# Recognition of the flavoprotein NrdI by a helical minibinder

A tryptophan set in a loop, next to a valine, marks the binding site on NrdI, the class Ib ribonucleoside-diphosphate reductase assembly flavoprotein of Bacillaceae. Other loops add aromatic and polar groups, and a helix supplies positive charge.

Target sequence: MTLIAYYSKTGNTRRFVDKLDQSAVEITPGLTLEQPFVLVTPTYNFGQVPLEVTEFLYRNGDHLTAVIGAGNRVWADNYARAGRLVAEQYNVPLLGEIELAGTTQETENIRERLRLLDD

Starting minibinder, 72 residues: SKEREERIQGLKDDLKYFQAEFAIFLKALAALEASGLEEDDSNPNVPTGKQREMYETHISLMIQKIKALEAQ

Co-folded model of the target and the binder:
């Protein structure tokens, strides 16, 4: 069973995470985790990692195992950029990128990749 | 379809968030203009007319996407 840590300001990422059927925790100020986790992060502020995610990773990044990026394609080159930035910075796999609350195909692809991590 | 309705709701939720961010940005831009300070494109934390145009363009695109999906 994979632990999902996620941040969601608009509700889109929360709706996506709810579809994954995994244990999940929403990132809040001061949250500390003592086990491996996969991050789901949206992208805000013209392609930036949300500050709340950045602060969480300063405390918990040693436990990060993989990233899923969420975005809105209206932002073109900045689409889902936060996930790519985190994966590069922490040298962990980017499992995929999803739009808004995730299409059916995006969600099933992510579910399969999560199953492979558990194996 | 339910997937189309979820996509519309997702765009509307993002639009609401970005419109709120734009309102905050406009207050910062107005304050900068009233102070007489010049734009500084090298500092991403200083509001610029280019950023205003990016907000306006992307908000318009989200509205158009929502309308197109609703017309299907």
């Amino acid at each position: 069973m994979t632990l999902i840590a996620y941040y969601s300001k608009t509700g889109n990422t929360r709706r996506f995470v709810d579809k994954l059927d995994q244990s999940a925790v929403e990132i809040t100020p001061g949250l500390t985790l003592e086990q491996p986790f996969v991050l789901v992060t949206p992208t805000y502020n013209f392609g930036q990692v949300p500050l709340e995610v950045t602060e969480f990773l300063y405390r918990n990044g040693d436990h990060l195992t993989a990233v899923i990026g969420a975005g809105n394609r209206v932002w073109a080159d900045n689409y889902a950029r936060a996930g790519r930035l985190v994966a590069e910075q922490y040298n962990v796999p980017l499992l995929g990128e999803i739009e808004l609350a995730g299409t059916t195909q995006e969600t099933e692809n992510i579910r399969e990749r999560l199953r492979l991590l558990d194996d | 379809s339910k997937e189309r309705e979820e996509r519309i709701q997702g765009l509307k939720d993002d639009l609401k968030y970005f419109q709120a961010e734009f309102a905050i940005f406009l207050k910062a831009l107005a304050a900068l203009e009233a102070s007489g300070l010049e734009e500084d494109d090298s500092n991403p934390n200083v509001p610029t007319g280019k950023q205003r145009e990016m907000y306006e363009t992307h908000i318009s695109l989200m509205i158009q996407k929502i309308k197109a999906l609703e017309a299907q």

All structures and effects on binding described here are computed, not measured.

The binder's first helix makes most of the polar contacts. Its E6, R7 and D13 form salt bridges with target K19, E99 and R15, respectively, while its D14 hydrogen-bonds to target T10, N12 and N72. The second helix lies against target F46, V74 and the tryptophan, W75. Each mutant is made from, and compared with, the best design so far, called the incumbent.

## F18Y

F18Y is predicted to be beneficial. Both rings rest against target W75 from the first helix, and the added hydroxyl gains no evident partner. Binder D14 even loses its hydrogen bond to target T10, so the contacts do not explain the gain. The mutant becomes the incumbent.

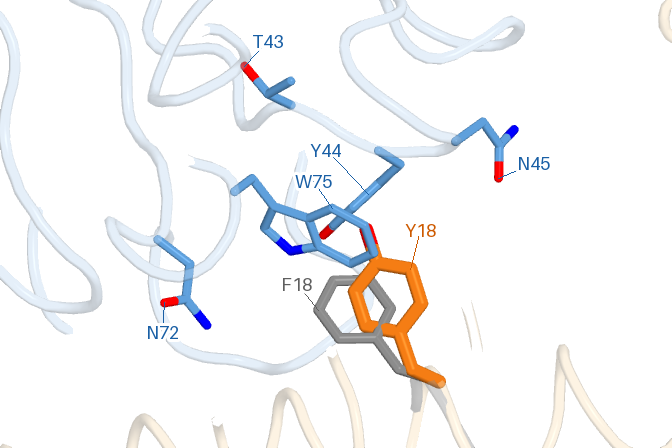
F18Y beside target Y44, N45 and W75, with the old side chain in gray, the new one in orange and target residues in blue. Dashes in these pictures mark polar contacts in a single prediction; the text goes by what most predictions agree on, which may be fewer bonds.

## Q51M

Q51M is expected to leave affinity about the same. The second-helix glutamine only grazes target F46, and methionine finds no lasting contact, so little is lost or gained. The incumbent stays.

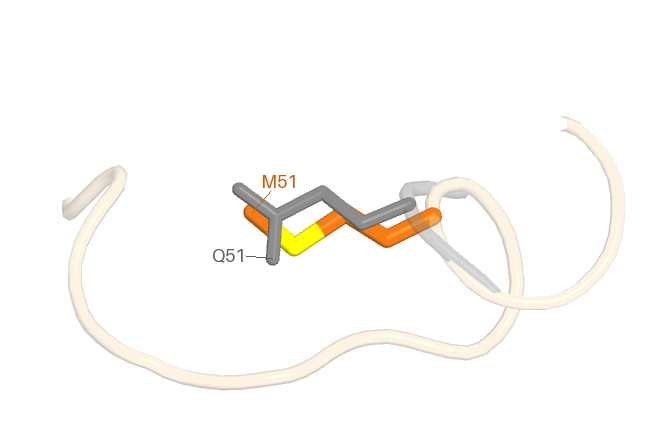
Q51M, with no target residue near enough to draw.

## Q51R

Q51R performs on a par with the incumbent in silico. Arginine lies against target F46 more fully than glutamine does, but this contact apparently adds little. The change is not kept.

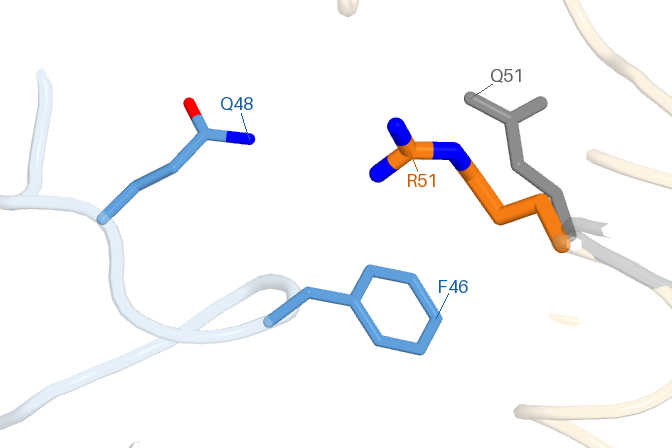
Q51R with target F46 and Q48.

## G10Y+M54I

G10Y+M54I is expected to be a far weaker binder and is discarded. In the incumbent, the backbone of G10 hydrogen-bonds to target N12, and M54 leans on target F46. The mutant cannot be placed reliably. A tyrosine may not fit where the first helix approaches so closely, although the branched isoleucine could also contribute.

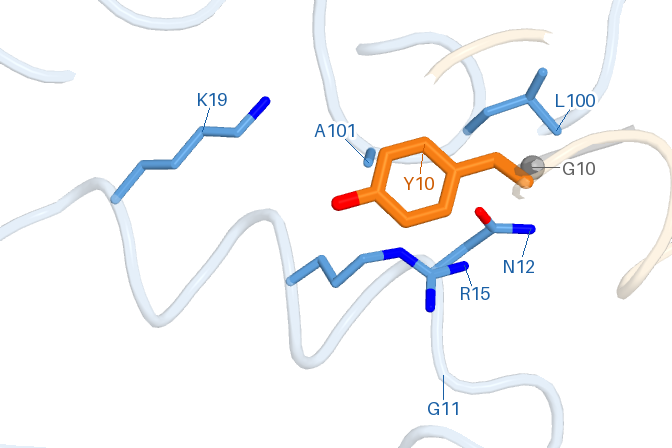
G10Y laid onto the earlier design's pose, among target N12, R15, L100 and A101.

## Q9K

The prediction for Q9K is neutral. The first-helix glutamine skims target R15, whereas lysine lies against it, bringing two positive charges together. Added contact may offset the repulsion, or solvent may screen it. Q9 is retained.

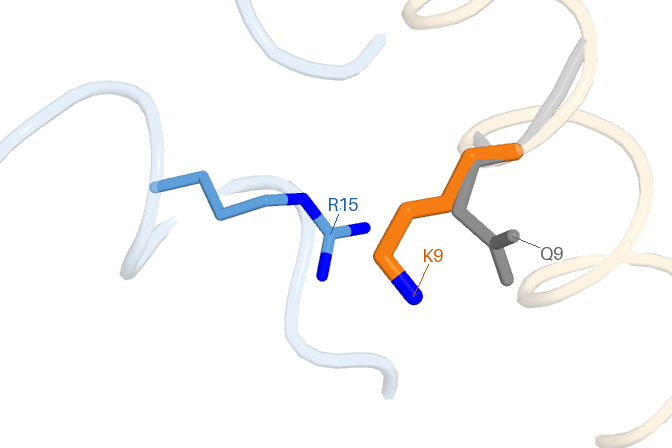
Q9K next to target R15.

## D14V

D14V underperforms in silico. Valine cannot make the aspartate's hydrogen bonds to target N12 and N72, and only brushes the surrounding residues. New second-helix contacts with target F46 and W75 seem insufficient compensation, and D14 stays.

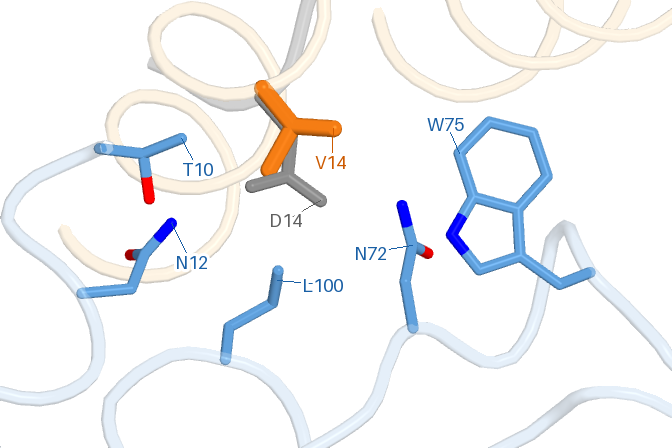
D14V amid target T10, N12, N72, W75 and L100.

## E6F

E6F is expected to reduce affinity. Phenylalanine preserves the contact with target A101 but gives up the salt bridge to target K19, which suggests that charge matters more than bulk here. The change is dropped.

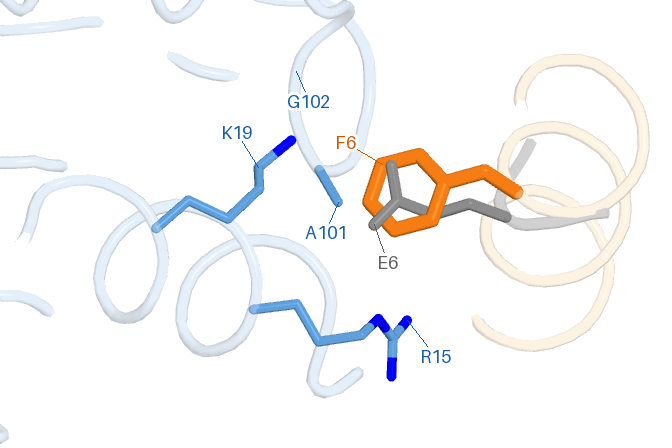
E6F near target K19 and A101.

## R7Y+D14W

R7Y+D14W is predicted to be deleterious and is set aside. Tyrosine trades the salt bridge with target E99 for a hydrogen bond and contact with target L100. Tryptophan spreads across target T10, Y44, N72 and W75, but lacks the aspartate's hydrogen bonds. Aromatic surface seems a poor substitute for these polar pairings, though the cost cannot be divided between the changes.

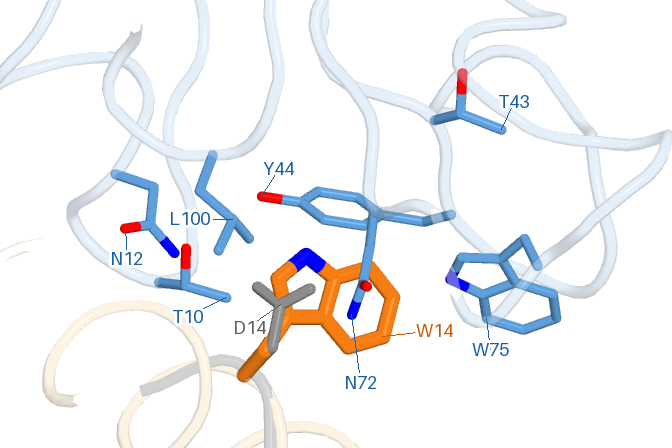
D14W among target T10, Y44, N72 and W75.

## E6D+Y55W

A weaker binder is expected from E6D+Y55W, so neither change is kept. Aspartate retains the charge but, one methylene shorter, loses hold of target K19 and A101. Binder E3 also slips off target T103. On the second helix, tryptophan meets target F46 as tyrosine did. Lost reach at position 6 is a plausible cause, but it is not isolated.

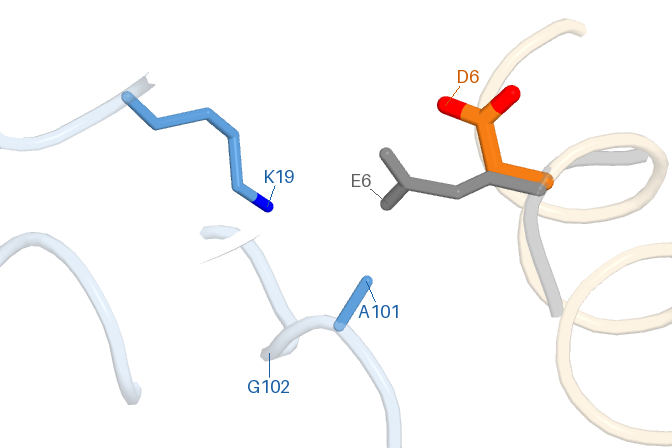
E6D with target K19, A101 and G102.

## R7D

In silico, R7D underperforms the incumbent. Reversing the charge removes the salt bridge to target E99 and leaves only a glancing contact with target L100. The lost ion pair probably outweighs the recovered bond between binder D14 and target T10. R7 remains.

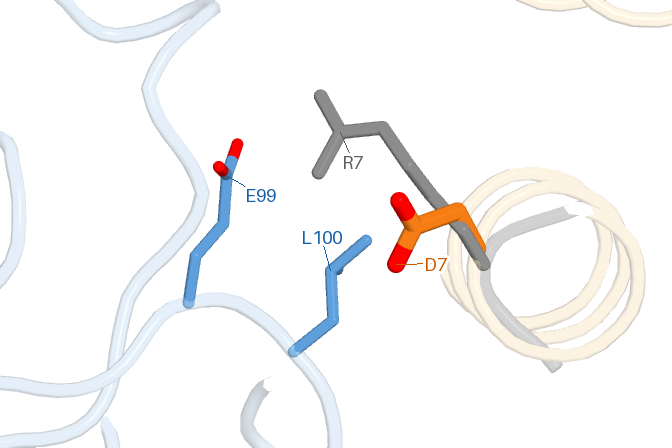
R7D near target E99 and L100.

## M62R

M62R is predicted to be strongly deleterious and is rejected. The second-helix methionine covers target V74, and with arginine there no dependable binding arrangement emerges. A charged group is probably costly to bury against this nonpolar side chain.

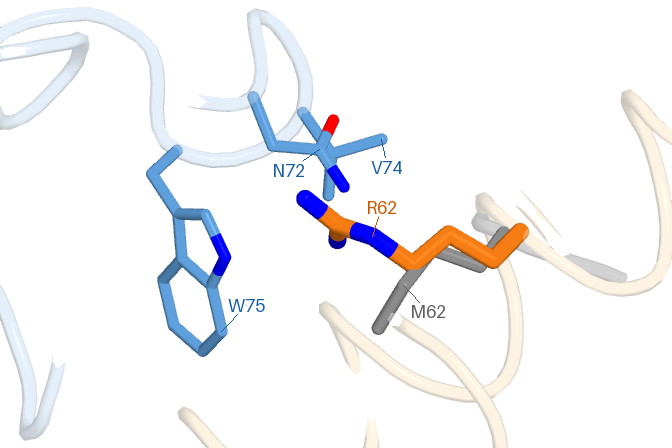
M62R laid onto the earlier design's pose, beside target N72, V74 and W75.

## Q51M+H58M

Q51M+H58M outperforms the incumbent in silico and replaces it. M51 now settles against target F46, while M58 takes over the histidine's contacts with target V74 and W75. Binder Y18 gains contact with target N45 and a hydrogen bond to target W75, and binder D14 bonds again to target T10.

Because Q51M alone is predicted to be neutral, the gain seems to require H58M, either by itself or in combination. A nonpolar side chain may suit the valine and tryptophan better than a polar imidazole does.

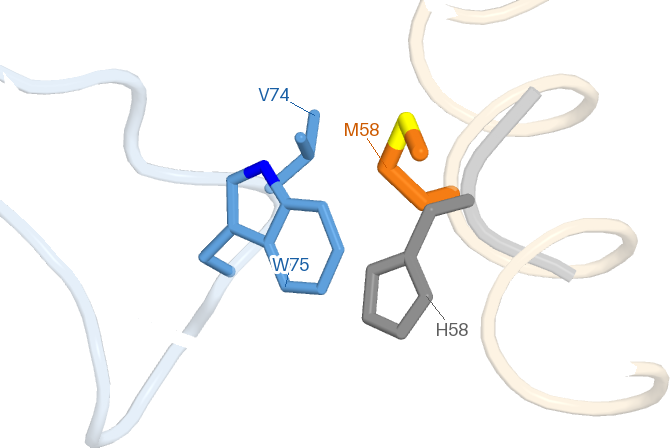
H58M against target V74 and W75.

## D14S

Reduced affinity is expected for D14S. Serine holds on to target N72 but loses the hydrogen bonds to target T10 and N12, and binder Y18 loses its bond to target W75. A lone hydroxyl apparently cannot replace the branched carboxylate, so D14 stays.

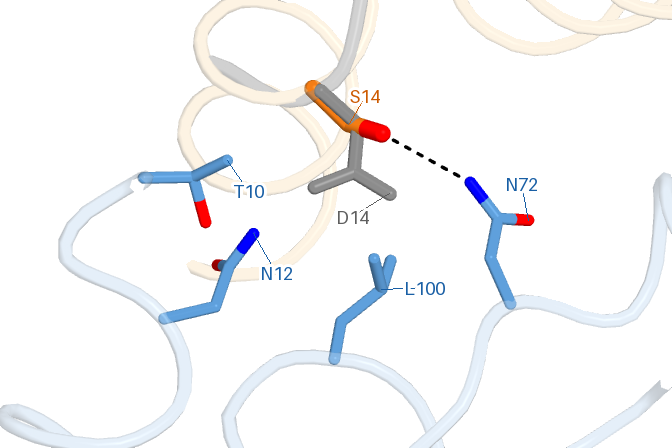
D14S with target T10, N12 and N72.

## Y17T+M51G

Y17T+M51G underperforms by a wide margin in silico and is discarded. On the first helix, threonine still meets target K9 and T10 but no longer reaches target Y44. Glycine all but abandons target F46, and binder Y18 parts from target N45. A new salt bridge from binder E21 to target K9 does not rescue the mutant. Uncovering either aromatic ring, or both, could account for the loss.

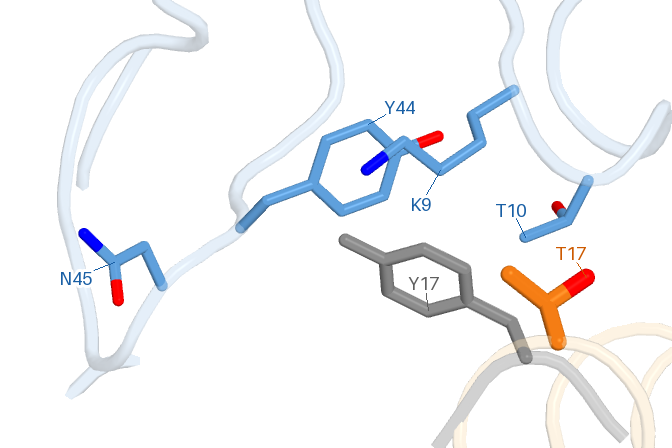
Y17T beside target K9, T10, Y44 and N45.

## M54E

M54E is predicted to be neutral. Glutamate maintains the contact with target F46, perhaps through its methylene groups, while binder Y18 loses touch with target N45 at no apparent cost. The incumbent keeps M54.

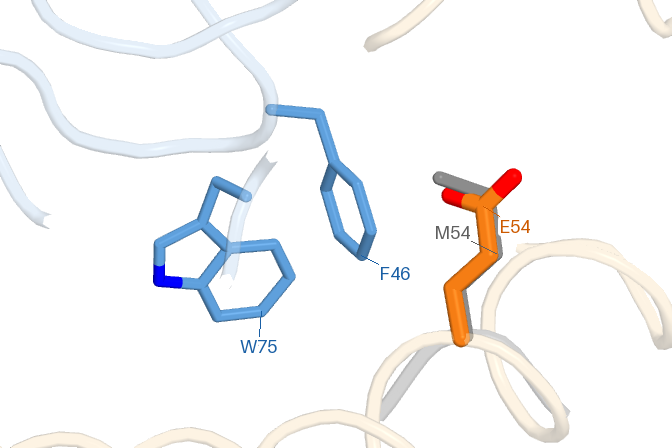
M54E near target F46 and W75.

## E6H+E21D

E6H+E21D is expected to reduce affinity sharply and is not adopted. Histidine loses target K19 and A101, and aspartate, farther along the first helix, loses a faint contact with target N45. The binder shifts, and its Y18 forfeits hydrogen bonds to target N45 and W75. The missing salt bridge fits the other position 6 mutants, but E21D may share responsibility.

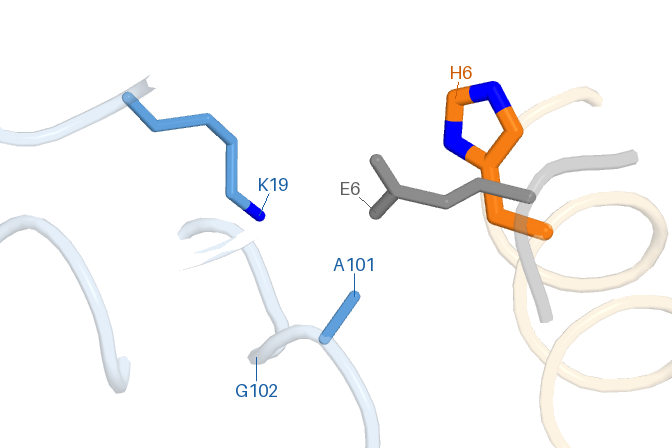
E6H with target K19, A101 and G102.

## M58A

M58A is expected to enhance affinity and is carried forward. Alanine still touches target V74 and W75, and binder Y55 now reaches that tryptophan too, although binder Y18 loses its contact with target N45 and its hydrogen bonds to the target. The small methyl group may let the second helix fit more snugly around the loop.

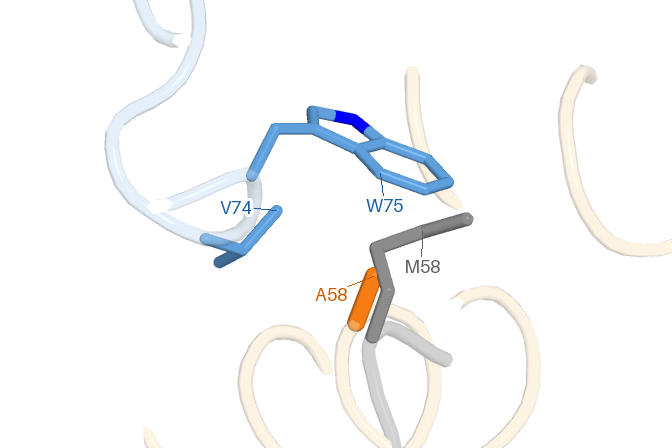
M58A against target V74 and W75.

## F18Y+Q51M+H58A

The best design overall carries these three changes. It is expected to be a far stronger binder than the starting design, and its interface is predicted with confidence.

Final sequence: SKEREERIQGLKDDLKYYQAEFAIFLKALAALEASGLEEDDSNPNVPTGKMREMYETAISLMIQKIKALEAQ

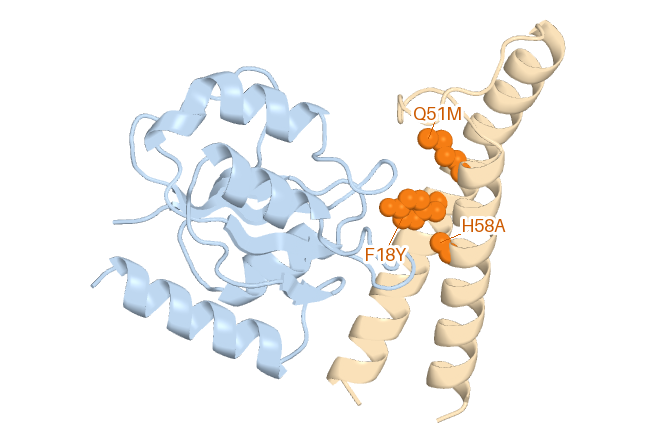
The whole final complex, with the target in pale blue, the binder in pale orange and the side chains of F18Y+Q51M+H58A as orange spheres.

## What NrdI wants from a binder

Along the first helix, the predictions favor polar groups of matching charge and reach: glutamate at position 6 for target K19, arginine at 7 for target E99, and aspartate at 14 for target T10, N12 and N72. Tyrosine is preferred to phenylalanine at 18, beside target W75. Glycine at 10 and tyrosine at 17 appear worth preserving, although that evidence comes only from double mutants.

Along the second helix, they favor nonpolar cover for target V74 and W75, with a small alanine at 58, methionine at 62 and the ring of binder Y55 alongside. Positions 51 and 54, which face target F46, are more tolerant, and each accepts a long charged side chain with little predicted effect.

The predictions argue against trading the salt bridges or the position 14 hydrogen bonds for bulk, and against placing arginine at 62. Added contact alone is an unreliable guide, since several mutants gain it with no predicted benefit.